# Fitting a nanobody to a DUF4286 protein

A surface that mixes greasy and charged side chains poses a double problem. A binder must cover the nonpolar groups closely while leaving the polar ones with either water or a suitable partner. Our target, a DUF4286 domain-containing protein from Flavobacteriales, offers such a site across strands, helices and loops, and the binder is a 115-residue nanobody. All structures and outcomes here come from computation, and none has been measured.

Target sequence: MIYYNVTINIDQTVEQTWLSWMQNKHIAEVLATGLFQQARMVKIKTDQADGSTSYAVQYTADSMDDLDQYYREHAPRLREEGLQLFGDKMLAFRTELEHISDHYPQK

Starting nanobody: EVQLVESGGGLVQAGESLRLSCAASGSTGGILAAGWYRQPPGKQREGVAAIDNQGVTDYAESVKGRFAISKANAKNTVYLQMNSLRPEDTAVYYCKVGIGIDFYWGQGTQVTVSS

Here is the predicted structure of the unmutated complex.
């Protein structure tokens, strides 16, 4: 199981519009490719000197093969949507995480 | 502490080229994302070019085919090659970089293109 983690820094002047677009449109479009099982969006709770805010969206893929297919067939189109709307106010990077284990309190 | 040093700006004639550099120091990690932004006289700051940690680039439509962003990971430095410069490219140019979970701005460098 692979997590495709996209970290996004977004300028405060467009943050609310971008959040609405992410939650109501873009994440659903990424999931509609059928290559991810779910997505988790989180706010990164650090202070940025310029007033910007960072978020992460973690998409769960079954394998690197599915993620590689996403890169070939969908990523250019879907990345372009965000860049056309927010590219001058947004900067992002992407990390690929391999699931190792989950741990829970003992009962 | 992370410091960004921008260089390579100046005064040039229309049609000439410049290369901007943005070097990061004082970090324990490398540049994961970088962008170049510009603020033309009397206008809002606008995005020019971006590069991510996978090497994927993006450009403002007004600079496509003329500008190229690149990253030298070993030097922790981002470049903007600006070719076929036009008077409308005149602006203060800023780099922005992501290192770890934090993002940093450079101080800006002036680019002036005369006709």
């Amino acid at each position: 199981m692979i997590y495709y983690n996209v970290t996004i820094n977004i300028d405060q002047t467009v943050e609310q519009t971008w959040l609405s677009w992410m939650q109501n449109k873009h994440i659903a479009e990424v999931l509609a490719t059928g290559l991810f099982q779910q997505a988790r969006m989180v706010k990164i709770k650090t202070d940025q000197a310029d007033g910007s805010t960072s978020y992460a969206v973690q998409y769960t893929a079954d394998s690197m093969d599915d993620l590689d297919q996403y890169y070939r067939e969908h990523a250019p189109r879907l990345r372009e949507e965000g860049l056309q709307l927010f590219g001058d106010k947004m900067l992002a990077f992407r990390t690929e995480l391999e699931h190792i284990s989950d741990h829970y309190p003992q009962k | 502490e992370v410091q960004l040093v921008e260089s390579g700006g100046g005064l040039v004639q229309a049609g000439e080229s410049l290369r901007l550099s943005c070097a990061a120091s004082g970090s324990t990690g490398g540049i994961l994302a970088a962008g170049w932004y510009r603020q033309p006289p009397g206008k809002q700051r606008e995005g020019v070019a971006a590069i991510d940690n996978q090497g994927v680039t993006d450009y403002a439509e007004s600079v496509k085919g003329r500008f190229a962003i690149s990253k030298a990971n070993a030097k922790n430095t981002v470049y903007l090659q600006m070719n076929s410069l036009r008077p409308e490219d005149t602006a203060v140019y800023y780099c922005k970089v992501g290192i770890g979970i934090d993002f940093y701005w450079g101080q800006g460098t002036q680019v002036t293109v005369s006709s």

Residues are numbered sequentially along each chain, without an antibody numbering scheme. Each variant is made from, and compared with, the best design so far, called the template.

## The target's strand face and arginines

The first variant puts serine in place of the binder's Ala50, in CDR2, and lysine in place of Phe103, in CDR3. It is predicted to diminish binding sharply, and the starting design remains the template. Ala50 only grazes the target's Leu91, whereas Phe103 rests against the target's Asn9, Leu91 and Phe93. The variant cannot be placed reliably, so its contacts are unknown. Trading a ring for a charge on this largely nonpolar patch is a plausible cause, though the serine may contribute.

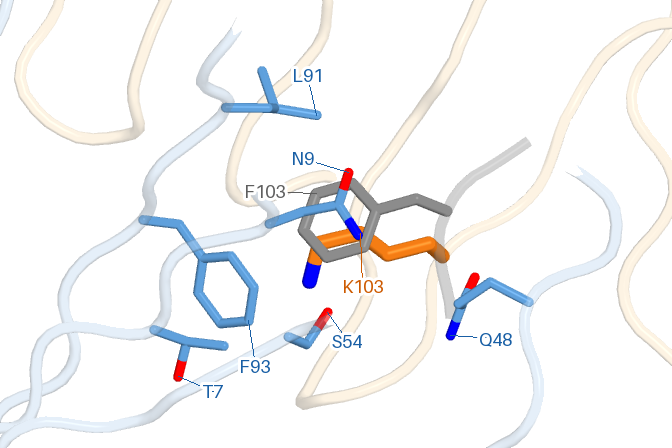
Lysine in place of Phe103 near the target's Asn9, Leu91 and Phe93, with the old side chain gray, the new one orange and target residues blue. These views use one predicted model apiece and draw its polar contacts as dashes; the discussion ignores those that don't recur across predictions.

Asparagine in place of the binder's Asp52, with histidine in place of Gly100, gives a large predicted loss. In the template, Asp52 of CDR2 forms salt bridges with the target's Arg79 and Arg94, and Gly100 of CDR3 brushes the target's Phe93. No dependable binding mode emerges. Asparagine keeps the shape of aspartate but lacks its charge, while histidine adds bulk and restricts the backbone, so either could be responsible.

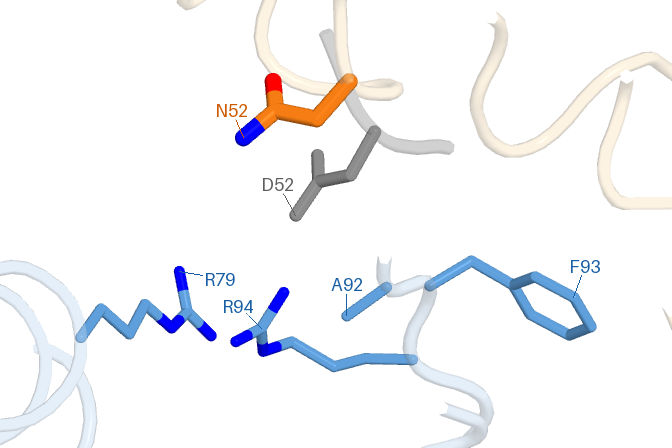
Asparagine in place of Asp52, shown with the target's Arg79, Phe93 and Arg94.

## The target's Leu83 and the loop around Thr46

With isoleucine in place of the binder's Asp58 and tyrosine in place of Ile101, predicted binding is reduced. Position 58, in CDR2, lies against the target's Leu83 before and after. In CDR3, Ile101 skims the target's Ile44, Thr46, Gln48 and Ser54, while the tyrosine only skims Ile44 and Phe93. The binder's Asp102 gains contact with target Thr46, but its Asp52 loses the salt bridge to Arg79 and its Gln54 loses packing against Arg94. These losses may account for the result, and the template stands.

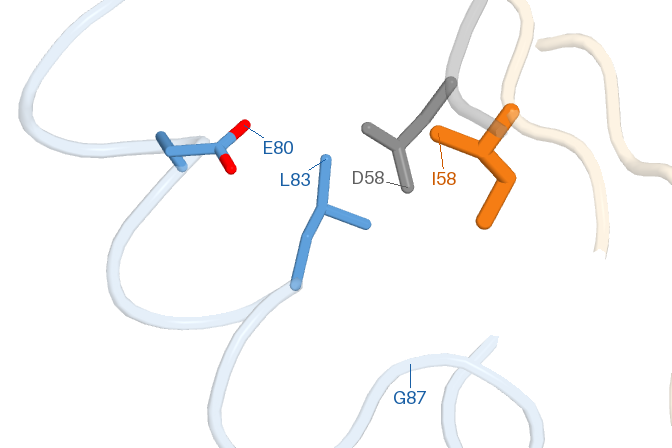
Isoleucine in place of Asp58, shown with the target's Glu80, Leu83 and Gly87.

Asparagine in place of the binder's Asp58, with isoleucine in place of Asp102, is predicted to boost binding, and this variant becomes the template. Asn58 still meets the target's Leu83. Where Asp102 hardly reaches the target's Thr46 and Gln48, Ile102 settles against Thr46, and the backbone of the neighbouring Ile101 gains a hydrogen bond to Gln48. Both mutations remove a negative charge near acidic target residues, Glu80 in one case and Asp47 in the other. That may help, as may the closer CDR3 fit, but the credit cannot be divided.

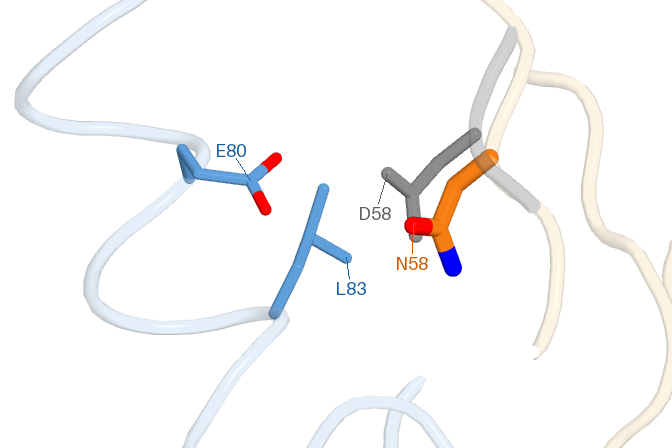
Asparagine in place of Asp58, shown with the target's Glu80 and Leu83.

A variant with arginine in place of the binder's Lys96 and leucine in place of Ile102, both in CDR3, underperforms in silico and is set aside. Lys96 hydrogen-bonds to the target's Asn9, pairs with its Asp50 and lies along its Leu91. Arginine does all this and adds a hydrogen bond to target Ser52. Leu102, however, makes only glancing contact with Thr46, Asp47 and Gln48. The looser fit may be the cost, although arginine is not tested alone.

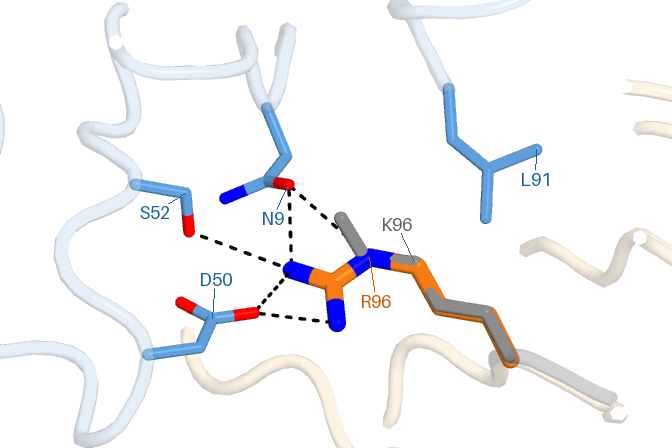
Arginine in place of Lys96, shown with the target's Asn9, Asp50, Ser52 and Leu91.

## The target's aromatic rings and their neighbours

Phenylalanine in place of the binder's Leu32, in CDR1, is predicted to be damaging and is not kept. Both side chains lean on the target's Phe93, so the contacts do not explain the difference. An aromatic partner does not automatically call for another ring.

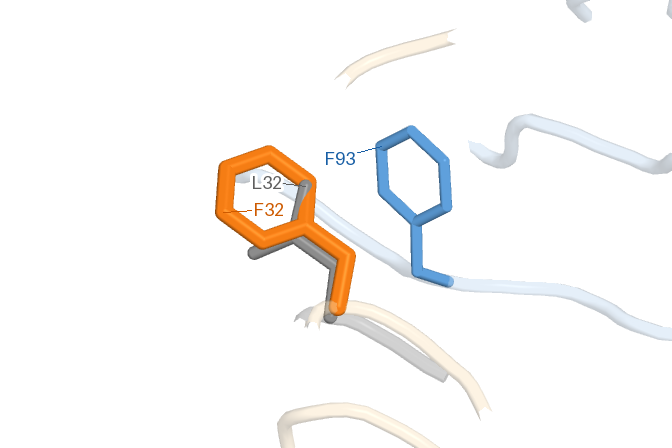
Phenylalanine in place of Leu32, beside the target's Phe93.

Phenylalanine in place of the binder's Gln54, in CDR2, brings a predicted gain and joins the template. The glutamine hydrogen-bonds to the target's Tyr71 and rests on its Arg94. The ring gives up that hydrogen bond and lies against both residues. Aromatic rings associate well with each other and with arginine, which probably outweighs an exposed hydrogen bond that competes with water. As a lone mutation, it earns the credit.

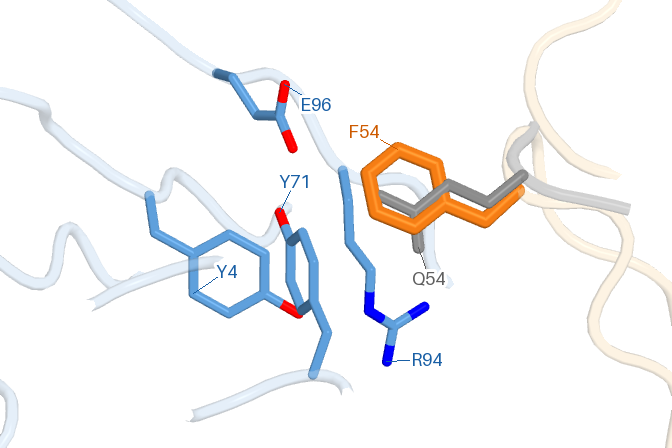
Phenylalanine in place of Gln54, shown with the target's Tyr71, Arg94 and Glu96.

Combining phenylalanine in place of the binder's Leu32 with glutamate in place of Gly35, also in CDR1, is predicted to diminish binding severely. In the template, Leu32 contacts the target's Phe93 and Gly35 is just within reach of its Leu91. The variant's position on the target is too uncertain to interpret. Phe32 alone gave a smaller loss on an earlier template, which suggests that a charged side chain near Leu91 adds harm.

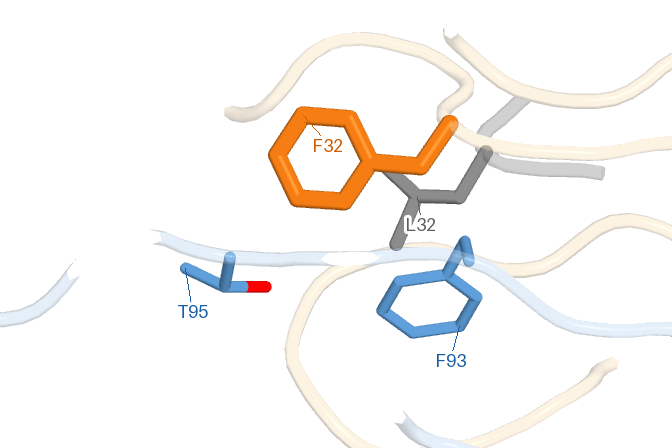
Phenylalanine in place of Leu32, shown with the target's Phe93 and Thr95.

Predicted binding is improved by aspartate in place of the binder's Val56 together with tyrosine in place of Phe103, and both are carried forward. Val56, in CDR2, scarcely meets the target's Arg79, whereas Asp56 forms salt bridges with Arg79 and Arg94. Tyr103 keeps the contacts with target Asn9 and Leu91 and the backbone hydrogen bond to Gln48, but no longer lies against Phe93. The binder's Ala33 also loses its packing on Phe93, as does Ile102 on Thr46. The new charge pairing is the likeliest source of the gain, though no variant isolates it.

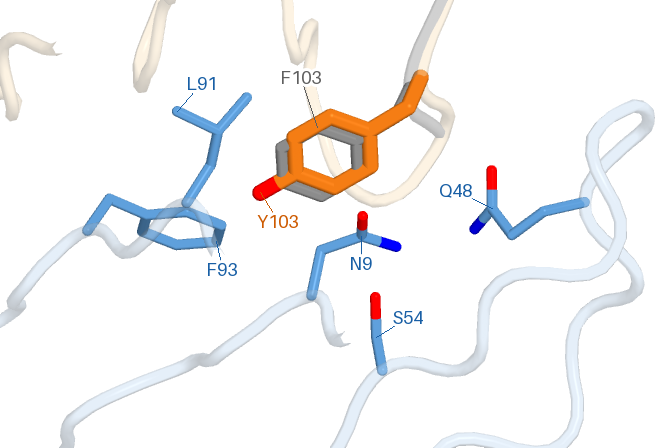
Tyrosine in place of Phe103, shown with the target's Asn9, Gln48, Leu91 and Phe93.

## Around the target's strand from Leu91 to Arg94

Glycine in place of the binder's Tyr103 produces a large predicted loss, leaving the template as it is. The tyrosine covers the target's Asn9 and Leu91 while its backbone bonds to Gln48. Without it, no trustworthy complex is found. Glycine removes the entire side chain and loosens the backbone, so the ring probably serves as an anchor and may also steady CDR3.

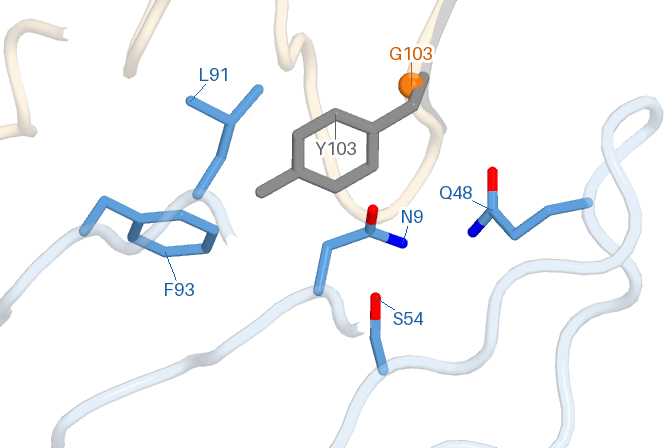
Glycine in place of Tyr103, with the variant laid onto the earlier design's pose near the target's Asn9, Gln48 and Leu91.

Arginine in place of the binder's Asn53, with threonine in place of Gly100, is predicted to be very damaging. Asn53, in CDR2, sits against the target's Phe93 and hydrogen-bonds to the backbone of Arg94, while Gly100 lightly touches Phe93. The variant's docking is unresolved. A positive charge beside Arg94 could be repelled, and threonine could strain a loop built around glycine, but these explanations cannot be separated.

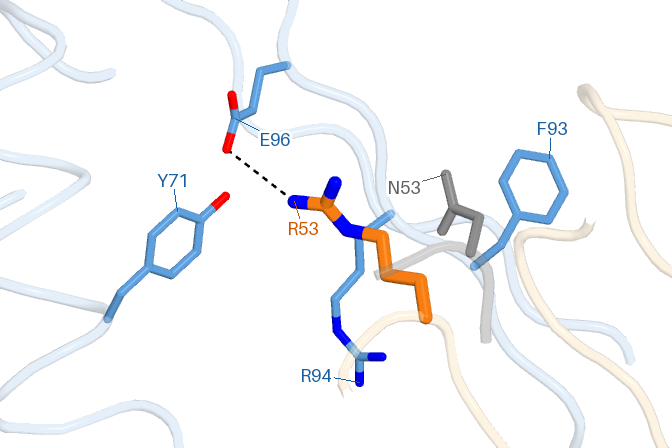
Arginine in place of Asn53, shown with the target's Tyr71, Phe93, Arg94 and Glu96.

A variant carrying methionine in place of the binder's Ala33 and valine in place of Asn58 underperforms in silico by a wide margin. Ala33, in CDR1, only fringes the target's Leu91 and Ala92, whereas methionine presses on both and on Phe93. Val58 keeps the contact with target Leu83, and the binder's Tyr103 gains packing against Gln48. The contacts do not explain this loss, and they show that touching more of the target need not mean a better fit.

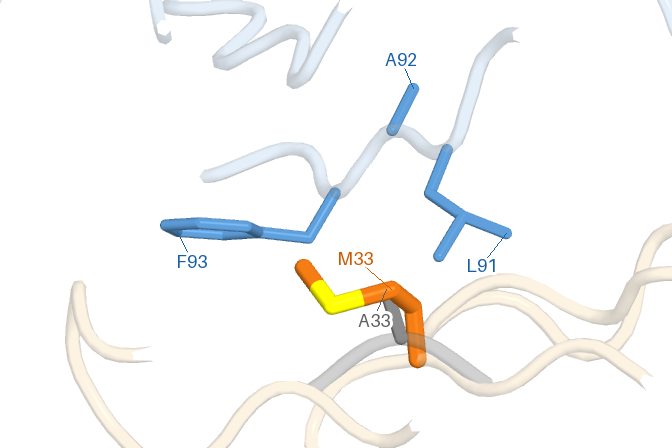
Methionine in place of Ala33, shown with the target's Leu91, Ala92 and Phe93.

Asparagine in place of the binder's Tyr103 is predicted to diminish binding, so the tyrosine stays. Asn103 retains the contact with target Asn9 and the backbone bond to Gln48, and adds a side-chain hydrogen bond to Gln48, but it no longer covers Leu91. The loss is smaller than with glycine. Together these variants suggest that a polar side chain can do part of the job, while a ring also shields the leucine.

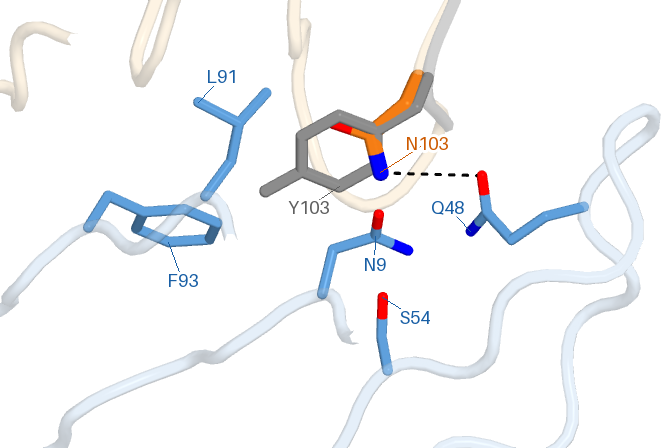
Asparagine in place of Tyr103, shown with the target's Asn9, Gln48 and Leu91.

With glycine in place of the binder's Leu32 and valine in place of Ala33, the outcome is a predicted loss. Gly32 keeps only a trace of the leucine's contact with target Phe93, while Val33 reaches Leu91 and Phe93 more fully than alanine does. The binder's Tyr103 gains packing against Gln48, but its Asp56 loses the salt bridge to Arg94. Moving bulk along CDR1 may shift the fit enough to disturb CDR2, and neither mutation is retained.

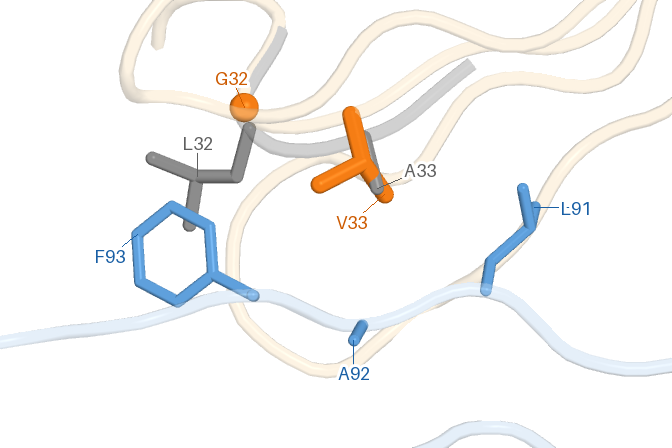
Valine in place of Ala33 and glycine in place of Leu32, shown with the target's Leu91, Ala92 and Phe93.

Predicted binding is greatly reduced by tryptophan in place of the binder's Asn53 along with isoleucine in place of Asn58. Trp53 loses the contact with target Phe93 and the hydrogen bond to the Arg94 backbone, remaining only at the edge of Arg94. The neighbouring Phe54 also comes away from target Tyr71. Ile58 meets Leu83 as asparagine does, so the visible disruption centres on position 53, though isoleucine may share the blame.

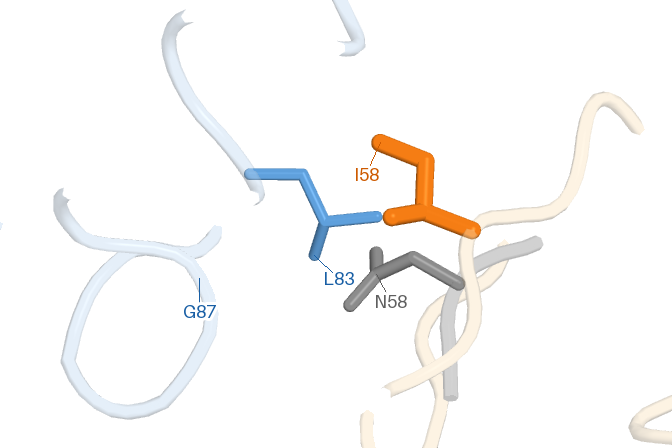
Isoleucine in place of Asn58, shown with the target's Leu83 and Gly87.

Leucine in place of the binder's Ala50 underperforms in silico, and the alanine is kept. The leucine turns a marginal contact with target Leu91 into a full one, and the backbone of the binder's Gly47 gains a hydrogen bond to target Asp88. These additions do not explain the loss. Crowding is one possibility.

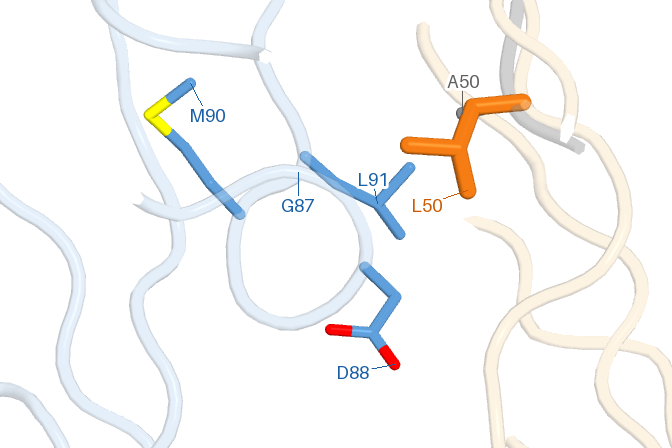
Leucine in place of Ala50, shown with the target's Asp88, Met90 and Leu91.

## What the target asks of a binder

The best design carries Phe54, Asp56, Asn58, Ile102 and Tyr103. It far outperforms the starting nanobody in silico, and its interface is modelled with confidence.

Final nanobody: EVQLVESGGGLVQAGESLRLSCAASGSTGGILAAGWYRQPPGKQREGVAAIDNFGDTNYAESVKGRFAISKANAKNTVYLQMNSLRPEDTAVYYCKVGIGIIYYWGQGTQVTVSS

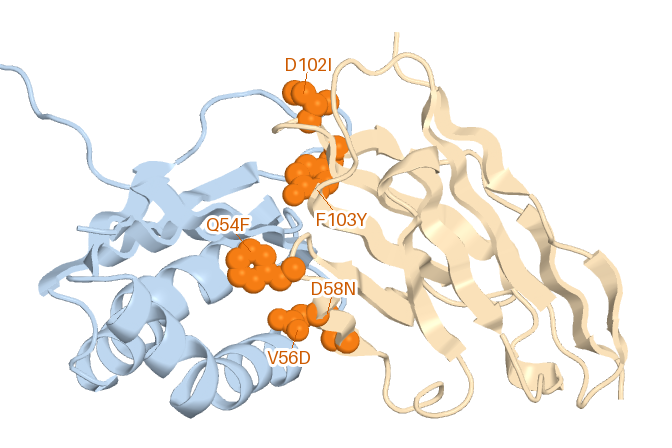
The final complex, with the target pale blue, the binder pale orange and side chains that differ from the start as orange spheres.

On the strand face, the predictions favor an aromatic ring at binder position 103, over the target's Asn9 and Leu91, and leucine at position 32, against its Phe93. In CDR2 they favor a compact Asn53 bonded to the backbone of target Arg94, and a ring at 54 against Tyr71, Arg94 and Glu96. They also favor acids facing the arginines: in the final model, the binder's Asp52 pairs with Arg94 and its Asp56 with both Arg79 and Arg94.

The binder's Lys96 and framework Trp105 engage the target's Asp50, while Ile101 meets Thr46 and bonds through its backbone to Gln48. Asn58, beside target Leu83, and Ile102 are favored as a pair.

The predictions argue against removing the ring at binder position 103, or putting phenylalanine at 32 or leucine at 50. Larger residues at 33, 35, 53 and 100, and branched nonpolar ones at 58, also accompany predicted losses, though only in combination with other mutations.